The target is a DUF4878 domain-containing protein from Chitinophaga, or possibly one domain of it. The site considered here combines helices, strands and loops, with hydrophobic side chains alongside polar and charged ones.

Target sequence: MKYLILFCFTLLVTNCDAQTSPVNVVKEYLSAIDSFDYVKAKKLLILNDNNLKSLQNIKKASDSMTPSKRAKYLSNKKVYHFKEEKVSAETAKIIATNNQGDFTVAIVFNLKKVGNKWLINDYTSDI

The binder is a 121-residue nanobody (VHH), and its starting sequence is: QVQLVETGGGSVQAGDSLTLSCAASERTSDLEIMGWYRQVPGKEREPVAALNVRNGSTNYADSVEGRFTISRDNAKNTMYLRMSSLKPEDTAVYYCAADNNGIFLGFMQYWGQGTQVTVSS

Modelled complex:
């Protein structure tokens, strides 16, 4: 019994797959975007036309940065606060806010469960 | 390739009002977010106001809330910043910015060249 309980707890701890939790998918997506990891970011999206267009626009903006601007961006880590607005068995709405300094932006993420994985279906700024 | 051009900057006295304009070279209806930023020499550029193009919602930095108003005129492809009750600490170069995806205000895709606002006591 103790070995089985430890195994299950260890499996849950070591299996920190972000895609089993909708809020973790959003956290990982924003972290990937903030670190210019668009390969990882793409894996967290439902590959529809709007998501692909948005990711291309983000990548285009980051590609236009000078090396010094990119380095400064990486050193200024954003802090997000997350609210699970609605979570069901198959869909989720997560609100991420960046509240550093005088200015905050809310980003509303809608996710769908595809198989055993949560993926971002769409997102927009709720300013 | 959206080009943004700020106008309306200048020197004013504390308590005065000033309106900045940002003309876009292409339709602003194809954008998701538009906003105003400001920079004091030697400091980082900071967001001042933002507007969601799709639903018209706005947000303001705490330091300007109640004094500044962001708006736009779709027919003219122009965004505005109405600044009232100006303070010496509002002195900065003001930039307009725009983006197609709307989630990274510190990561806006298009930027103007800036316009100086100077507020004397």
């Amino acid at each position: 019994m103790k070995y089985l309980i430890l195994f299950c707890f260890t499996l849950l701890v070591t299996n920190c797959d972000a895609q089993t939790s909708p809020v973790n998918v959003v956290k990982e997506y924003l972290s990937a975007i903030d670190s210019f990891d668009y390969v990882k970011a793409k894996k967290l999206l439902i590959l529809n036309d709007n998501n692909l267009k948005s990711l291309q626009n983000i990548k285009k903006a980051s590609d236009s940065m000078t090396p010094s601007k990119r380095a400064k961006y990486l050193s200024n880590k954003k802090v997000y606060h997350f609210k699970e607005e609605k979570v069901s068995a198959e869909t989720a709405k997560i609100i991420a806010t960046n509240n550093q300094g005088d200015f905050t932006v809310a980003i509303v993420f809608n996710l769908k469960k595809v198989g055993n994985k949560w993926l971002i279906n769409d997102y927009t700024s709720d300013i | 390739q959206v080009q943004l051009v700020e106008t309306g900057g200048g020197s004013v006295q504390a308590g005065d009002s000033l309106t900045l304009s940002c003309a876009a070279s292409e339709r602003t209806s194809d954008l998701e977010i538009m906003g105003w930023y400001r920079q004091v020499p030697g400091k980082e550029r900071e967001p001042v106001a933002a507007l969601n193009v799709r639903n018209g919602s706005t947000n303001y930095a705490d330091s300007v809330e109640g004094r500044f108003t962001i708006s736009r005129d779709n027919a003219k492809n122009t965004m505005y910043l109405r600044m009232s009750s100006l303070k010496p600490e509002d002195t900065a170069v003001y930039y307009c910015a725009a983006d197609n995806n709307g989630i990274f205000l510190g990561f806006m895709q298009y930027w103007g060249q800036g316009t100086q606002v100077t507020v004397s006591s």

Residues are numbered sequentially along each chain, not by an antibody scheme. All structures and effects come from comparing predicted complexes, and none is measured. Each round is judged against the reference, the best design so far. At first this is the starting nanobody, which cannot be placed reliably on the target.

## Round 1: G102S

Gly102, in the binder's CDR3, has no dependable contacts to begin with. In the G102S variant, the predicted bond with the target is about as strong as in the reference. The serine only grazes target Ser125, probably too little to anchor the loop, and is not kept.

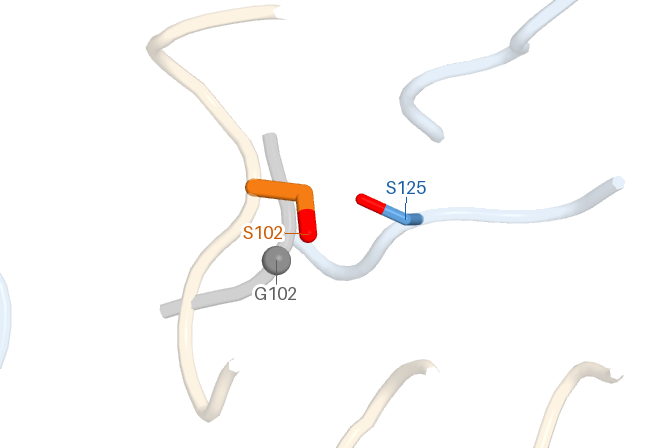
G102S near target Ser125, with old side chains in gray, new ones in orange and target residues in blue throughout the close-ups. In every panel, a dashed line is a polar contact in that particular model; some don't hold up in repeat predictions, and the text doesn't count them.

## Round 2: N100S

Binder Asn100, also in CDR3, has no defined partner. With N100S, the modelled association seems to hold. Trading one small, neutral polar side chain for another leaves the placement uncertain, and the reference stands.

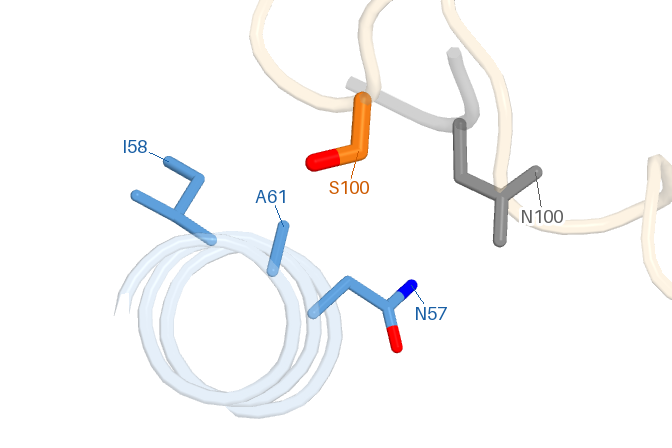
N100S with target Asn57, Ile58 and Ala61.

## Round 3: I33F+G106L

Neither Ile33 in CDR1 nor Gly106 in CDR3 has reliable contacts. The predicted grip of the I33F+G106L variant neither tightens nor loosens. Phe33 lies against target Ser125, Asp126 and Ile127, and Leu106 brushes target Gln100. The added bulk reaches the target without evident benefit and is dropped.

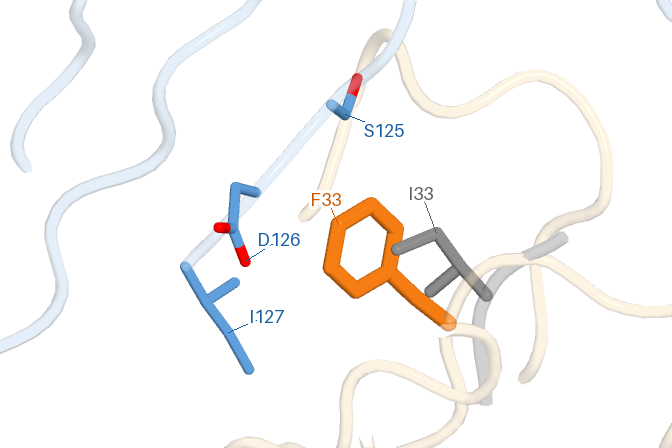
I33F with target Ser125, Asp126 and Ile127.

## Round 4: A50D+T58S

Ala50 and Thr58, in the binder's CDR2, have no established partners. Introducing A50D+T58S decreases the predicted affinity, and both are discarded. The variant has no settled placement either, so contacts cannot explain the loss.

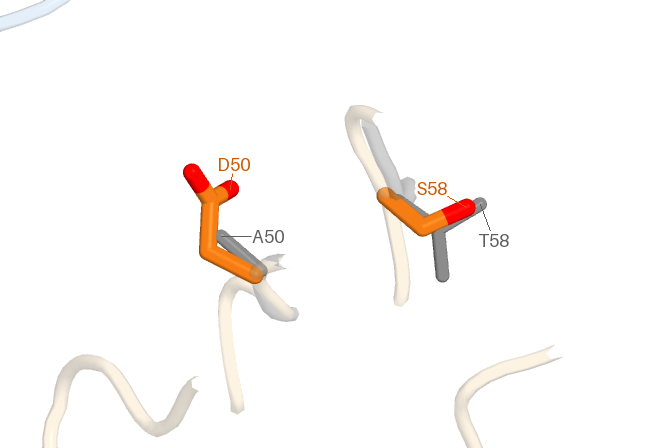
A50D+T58S, with the old binder laid onto the new pose and no target residue close enough to draw.

## Round 5: F104V+L105E

Phe104 and Leu105 are hydrophobic CDR3 residues with no trustworthy contacts. In the F104V+L105E variant, the computed bond is weaker than in the reference, which stays. The placement remains uncertain. Shrinking one side chain and charging the other may remove useful hydrophobic surface, but their effects cannot be separated.

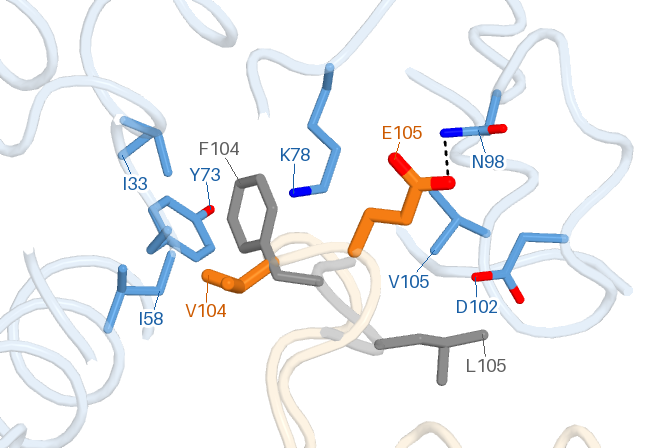
F104V+L105E with target residues including Ile58, Tyr73, Lys78 and Val105.

## Round 6: N59I

Binder Asn59, in CDR2, has no assignable contact. With N59I, the predicted association appears unchanged. A hydrophobic side chain here does not settle the nanobody on the target, and it is not retained.

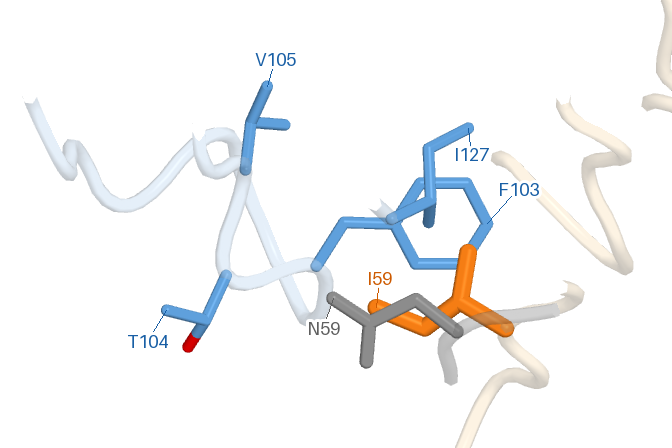
N59I with target Phe103, Thr104, Val105 and Ile127.

## Round 7: N100E+F104L

Both CDR3 positions, Asn100 and Phe104, start without defined partners. The predicted grip of the N100E+F104L variant tightens greatly, and it becomes the reference.

Glu100 forms a salt bridge with target Lys60, while Leu104 nestles against target Ile58, Ala61 and Tyr73. Glutamate offers a charge and reach that the earlier serine lacks. Leucine may fit this helical surface better than a rigid ring or the shorter valine. Neither substitution is tested alone, so the credit belongs to the pair.

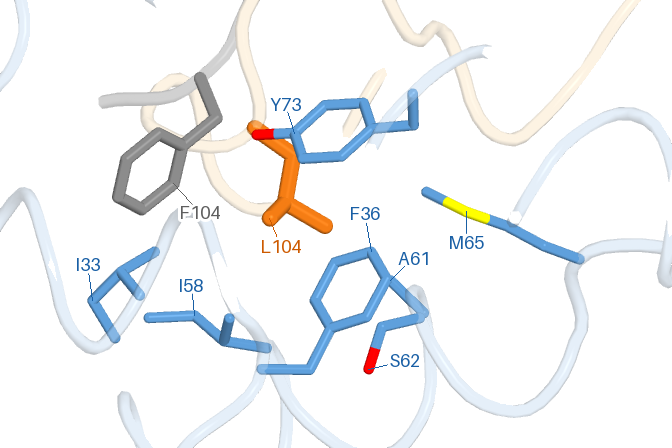
F104L with target residues including Ile58, Ala61 and Tyr73.

## Round 8: L51F

Leu51, in CDR2, makes only glancing contact with target Ile127. Introducing L51F leaves the predicted affinity about the same. The ring touches Ile127 just as lightly, suggesting that extra bulk finds nothing to fill. The reference keeps leucine.

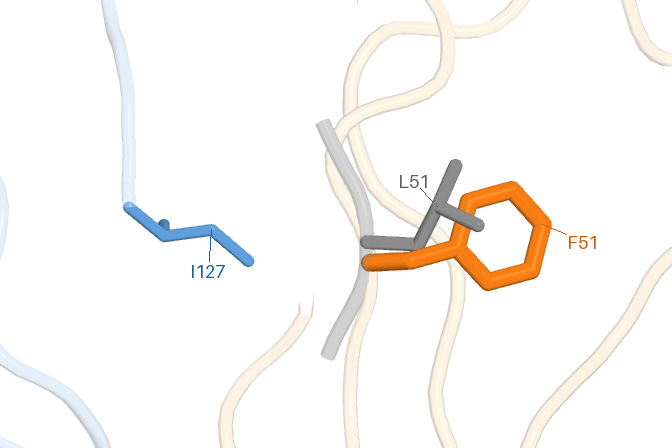
L51F with target Ile127.

## Round 9: T28I+N101T

Thr28 in CDR1 has no lasting contact, while Asn101 in CDR3 rests on target Ile58. In the T28I+N101T variant, the modelled bond is stronger than in the reference, and both are carried forward.

Ile28 stays clear of the target, Thr101 still meets Ile58, and the backbone of binder Leu105 loses a hydrogen bond to target Tyr73. Threonine's methyl group may suit its hydrophobic neighbour, but the contacts do not show which substitution helps.

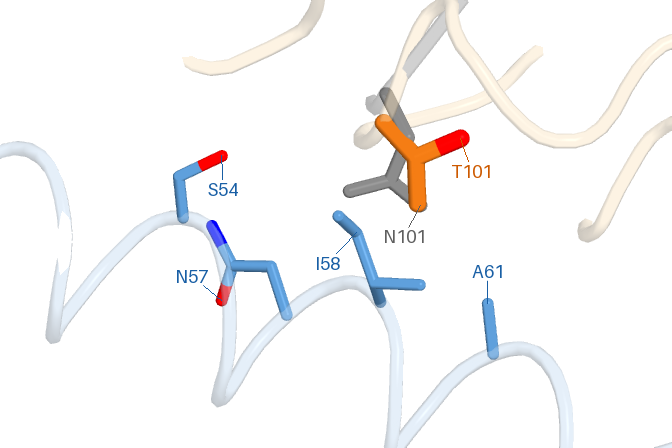
N101T with target Ser54, Asn57, Ile58 and Ala61.

## Round 10: L51M

Binder Leu51 still only skims target Ile127. With L51M, the predicted association seems to improve, giving a new reference.

Met51 itself makes no persistent contact. Nearby, binder Asn55 gains a hydrogen bond to the backbone of target Ser125, while binder Ser57 loses one to target Asp126. Flexible methionine may let CDR2 settle in a way that leucine and phenylalanine do not.

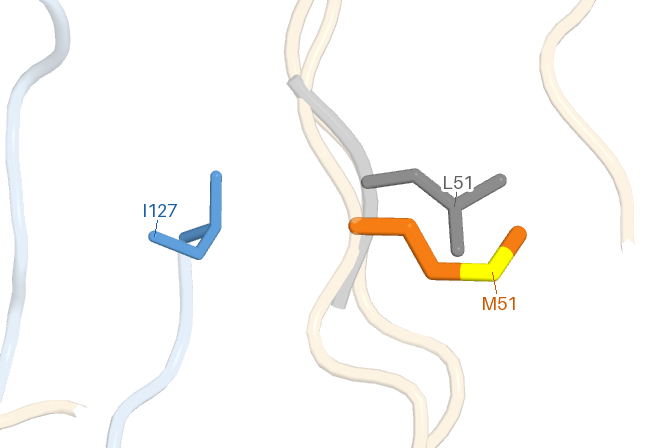
L51M with target Ile127.

## Round 11: Y110F

Binder Tyr110, at the end of CDR3, brushes target Lys60. The computed grip of the Y110F variant is neither tighter nor looser. Removing the hydroxyl loses that faint contact, which apparently matters little. Tyrosine stays.

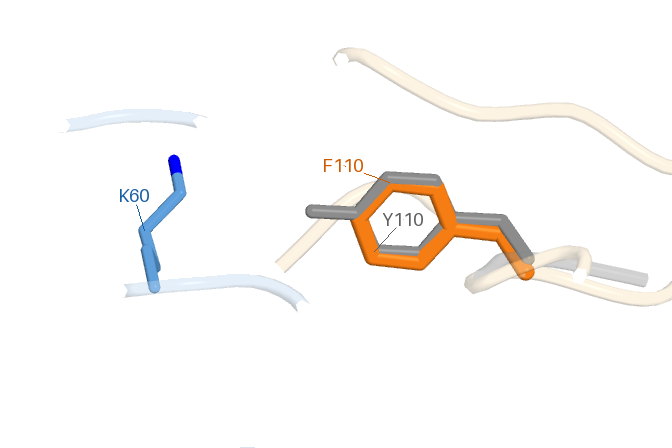
Y110F with target Lys60.

## Round 12: D99S

Asp99, in CDR3, has no regular contact with the target. Introducing D99S increases the predicted affinity, and this variant becomes the reference. Serine has no such contact either, so the gain has no direct explanation. Removing a negative charge next to binder Glu100 might favor the loop's bound shape.

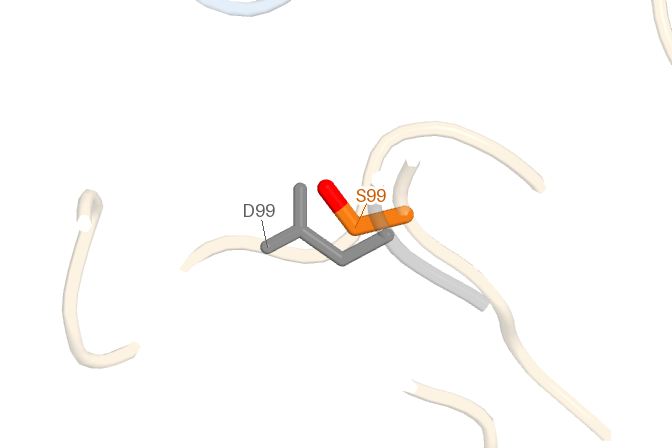
D99S, with no target residue close enough to draw.

## Round 13: I33V

Binder Ile33 leans on target Ile127. In the I33V variant, the expected bond is about as strong as in the reference. Valine preserves that contact. Binder Asn59 gains a hydrogen bond to the backbone of target Thr104, while the backbone of binder Gly102 loses one to target Ser125. These shifts may cancel, and isoleucine remains.

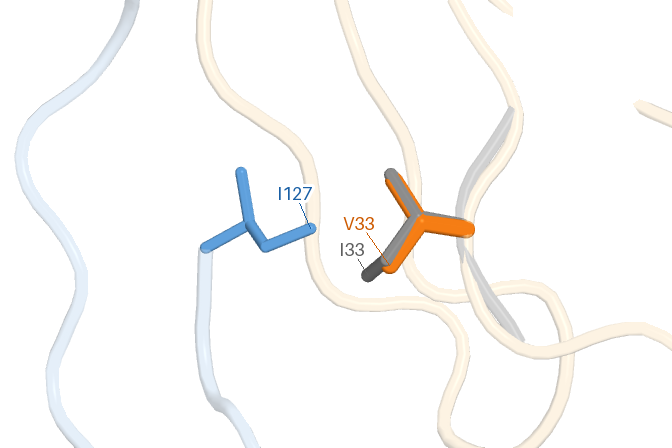
I33V with target Ile127.

## Round 14: R54K

Arg54, in CDR2, lightly touches target Asn57. With R54K, the modelled association seems to hold. Lysine keeps the charge but loses the contact, which suggests that this contact contributes little. The reference is unchanged.

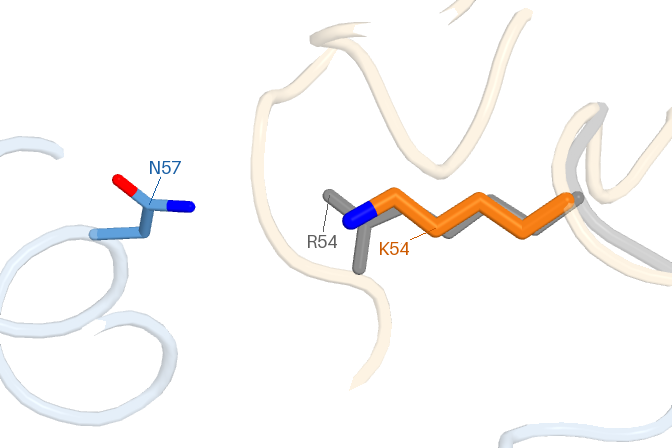
R54K with target Asn57.

## Round 15: N59D

Binder Asn59 now sits against target Phe103 and Ile127. The predicted grip of the N59D variant stays about level. Aspartate keeps those contacts and hydrogen-bonds to the backbone of target Thr104, and binder Ser57 comes to rest on Ile127. The cost of partly burying a charge may offset these additions. Aspartate is not adopted.

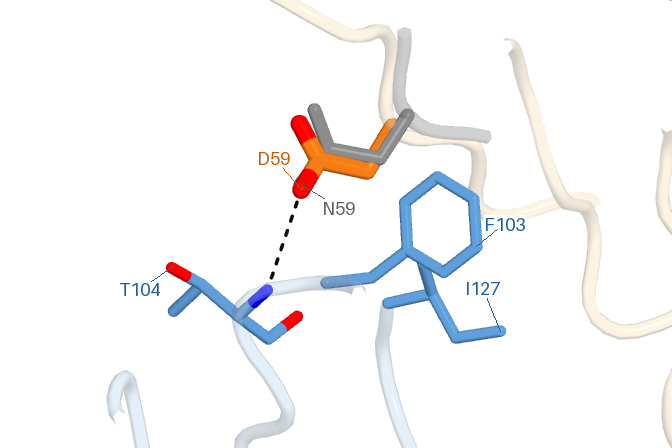
N59D with target Phe103, Thr104 and Ile127.

## Round 16: N59F

The same Asn59, beside target Phe103 and Ile127, is replaced with an aromatic residue. Introducing N59F leaves the computed affinity essentially unchanged. The ring meets Phe103 but not Ile127, and binder Pro47 loses its contact with Phe103. One contact seems to displace others, and asparagine stays.

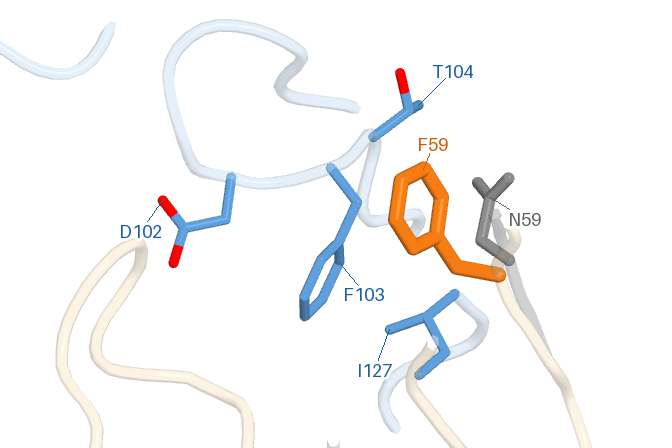
N59F with target Asp102, Phe103, Thr104 and Ile127.

## Round 17: I103T

Ile103, in CDR3, sits among target Tyr29, Leu30, Ile58, Ile107 and Tyr123. In the I103T variant, the predicted bond is much weaker than in the reference, and it is rejected.

Threonine leaves that cluster for target Val105 and Ser125, hydrogen-bonding to the latter. The pose shifts, and binder Glu100, Gly102 and Leu104 lose their respective contacts with target Lys60, Ser125 and Ala61. New hydrogen bonds to target Lys78 and the Ile127 backbone do not compensate. A smaller, polar side chain probably cannot replace this hydrophobic anchor.

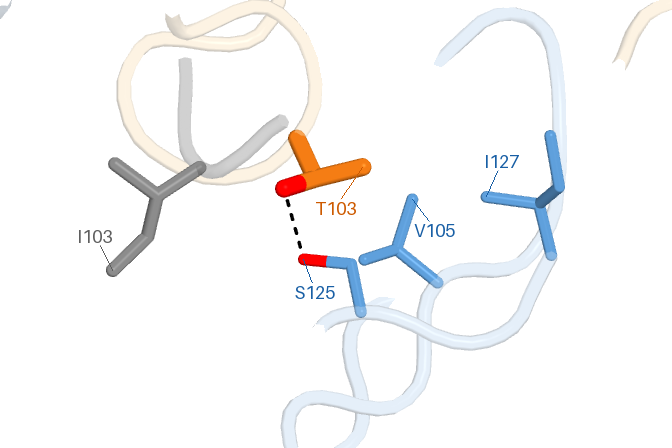
I103T with target Val105, Ser125 and Ile127, the old binder laid onto the new pose.

## Round 18: T101S+L105K

In CDR3, Thr101 touches target Ile58, and Leu105 lies against target Tyr80, Asn98 and Val105. With T101S+L105K, the predicted association seems to deteriorate, so neither is kept.

Ser101 retains Ile58. Lys105 trades target Tyr80 for Lys78 and forms hydrogen bonds with target Tyr73 and the backbones of Gln100 and Phe103. Binder Ser57 and Gly102 lose their contacts with target Asp126 and Ser125. A positive charge beside Lys78 may be unfavorable, though the methyl lost from Thr101 could also matter.

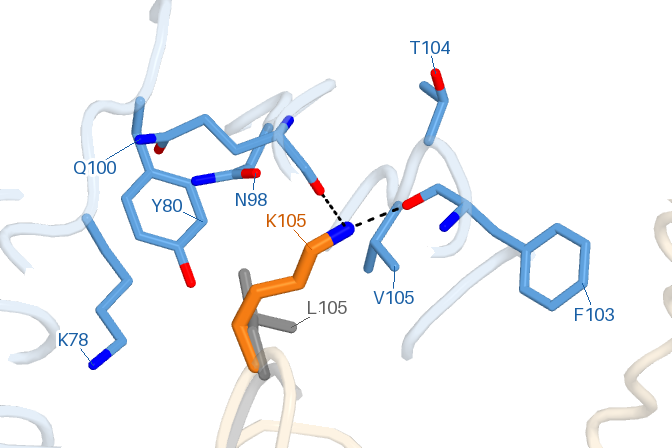
L105K with target residues including Lys78, Tyr80, Asn98 and Val105.

## What this target wants

The best design, from round 12, carries T28I+L51M+D99S+N100E+N101T+F104L. It has a confidently modelled interface and is predicted to bind far better than the start.

Final sequence: QVQLVETGGGSVQAGDSLTLSCAASERISDLEIMGWYRQVPGKEREPVAAMNVRNGSTNYADSVEGRFTISRDNAKNTMYLRMSSLKPEDTAVYYCAASETGILLGFMQYWGQGTQVTVSS

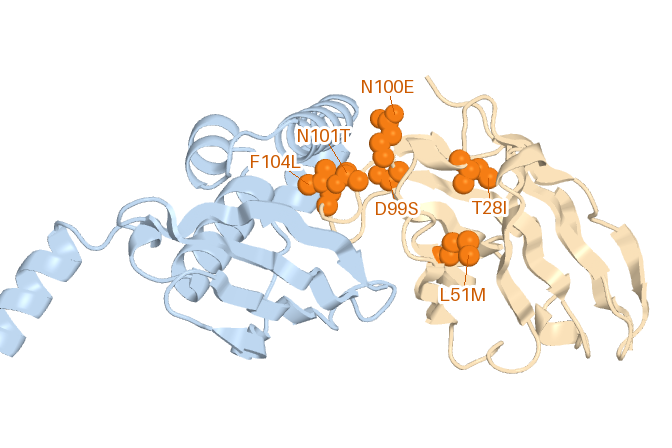
The final complex, with the target in pale blue, the binder in pale orange and side chains that differ from the start as orange spheres.

The predictions favor a hydrophobic CDR3 centred on binder Ile103, which fills the cluster around target Tyr29, Leu30 and Tyr123. Binder Leu104 and Phe107 cover the surface around target Ala61 and Tyr73, and Leu105 meets target Tyr80 and Val105. At the edge, the favored design pairs acidic Glu100 with target Lys60 and sets Thr101 against target Ile58.

Polar contacts complete the modelled interface. Binder Asn52, Asn55, Ser57 and the Gly102 backbone hydrogen-bond along target Thr124 to Ile127, and framework Tyr37 bonds to target Asp102. Binder Ile33, Pro47, Ala50 and Asn59 gather around target Phe103 and Ile127. Met51 and Ser99 are favored without steady contacts of their own, while positions 33, 54, 59 and 110 tolerate the replacements tried.

Above all, the predictions argue against a small polar residue at binder position 103. Charges at 50 or 105 also look unfavorable, though each is seen only alongside another substitution. Extra hydrogen bonds are not expected to make up for lost hydrophobic fit.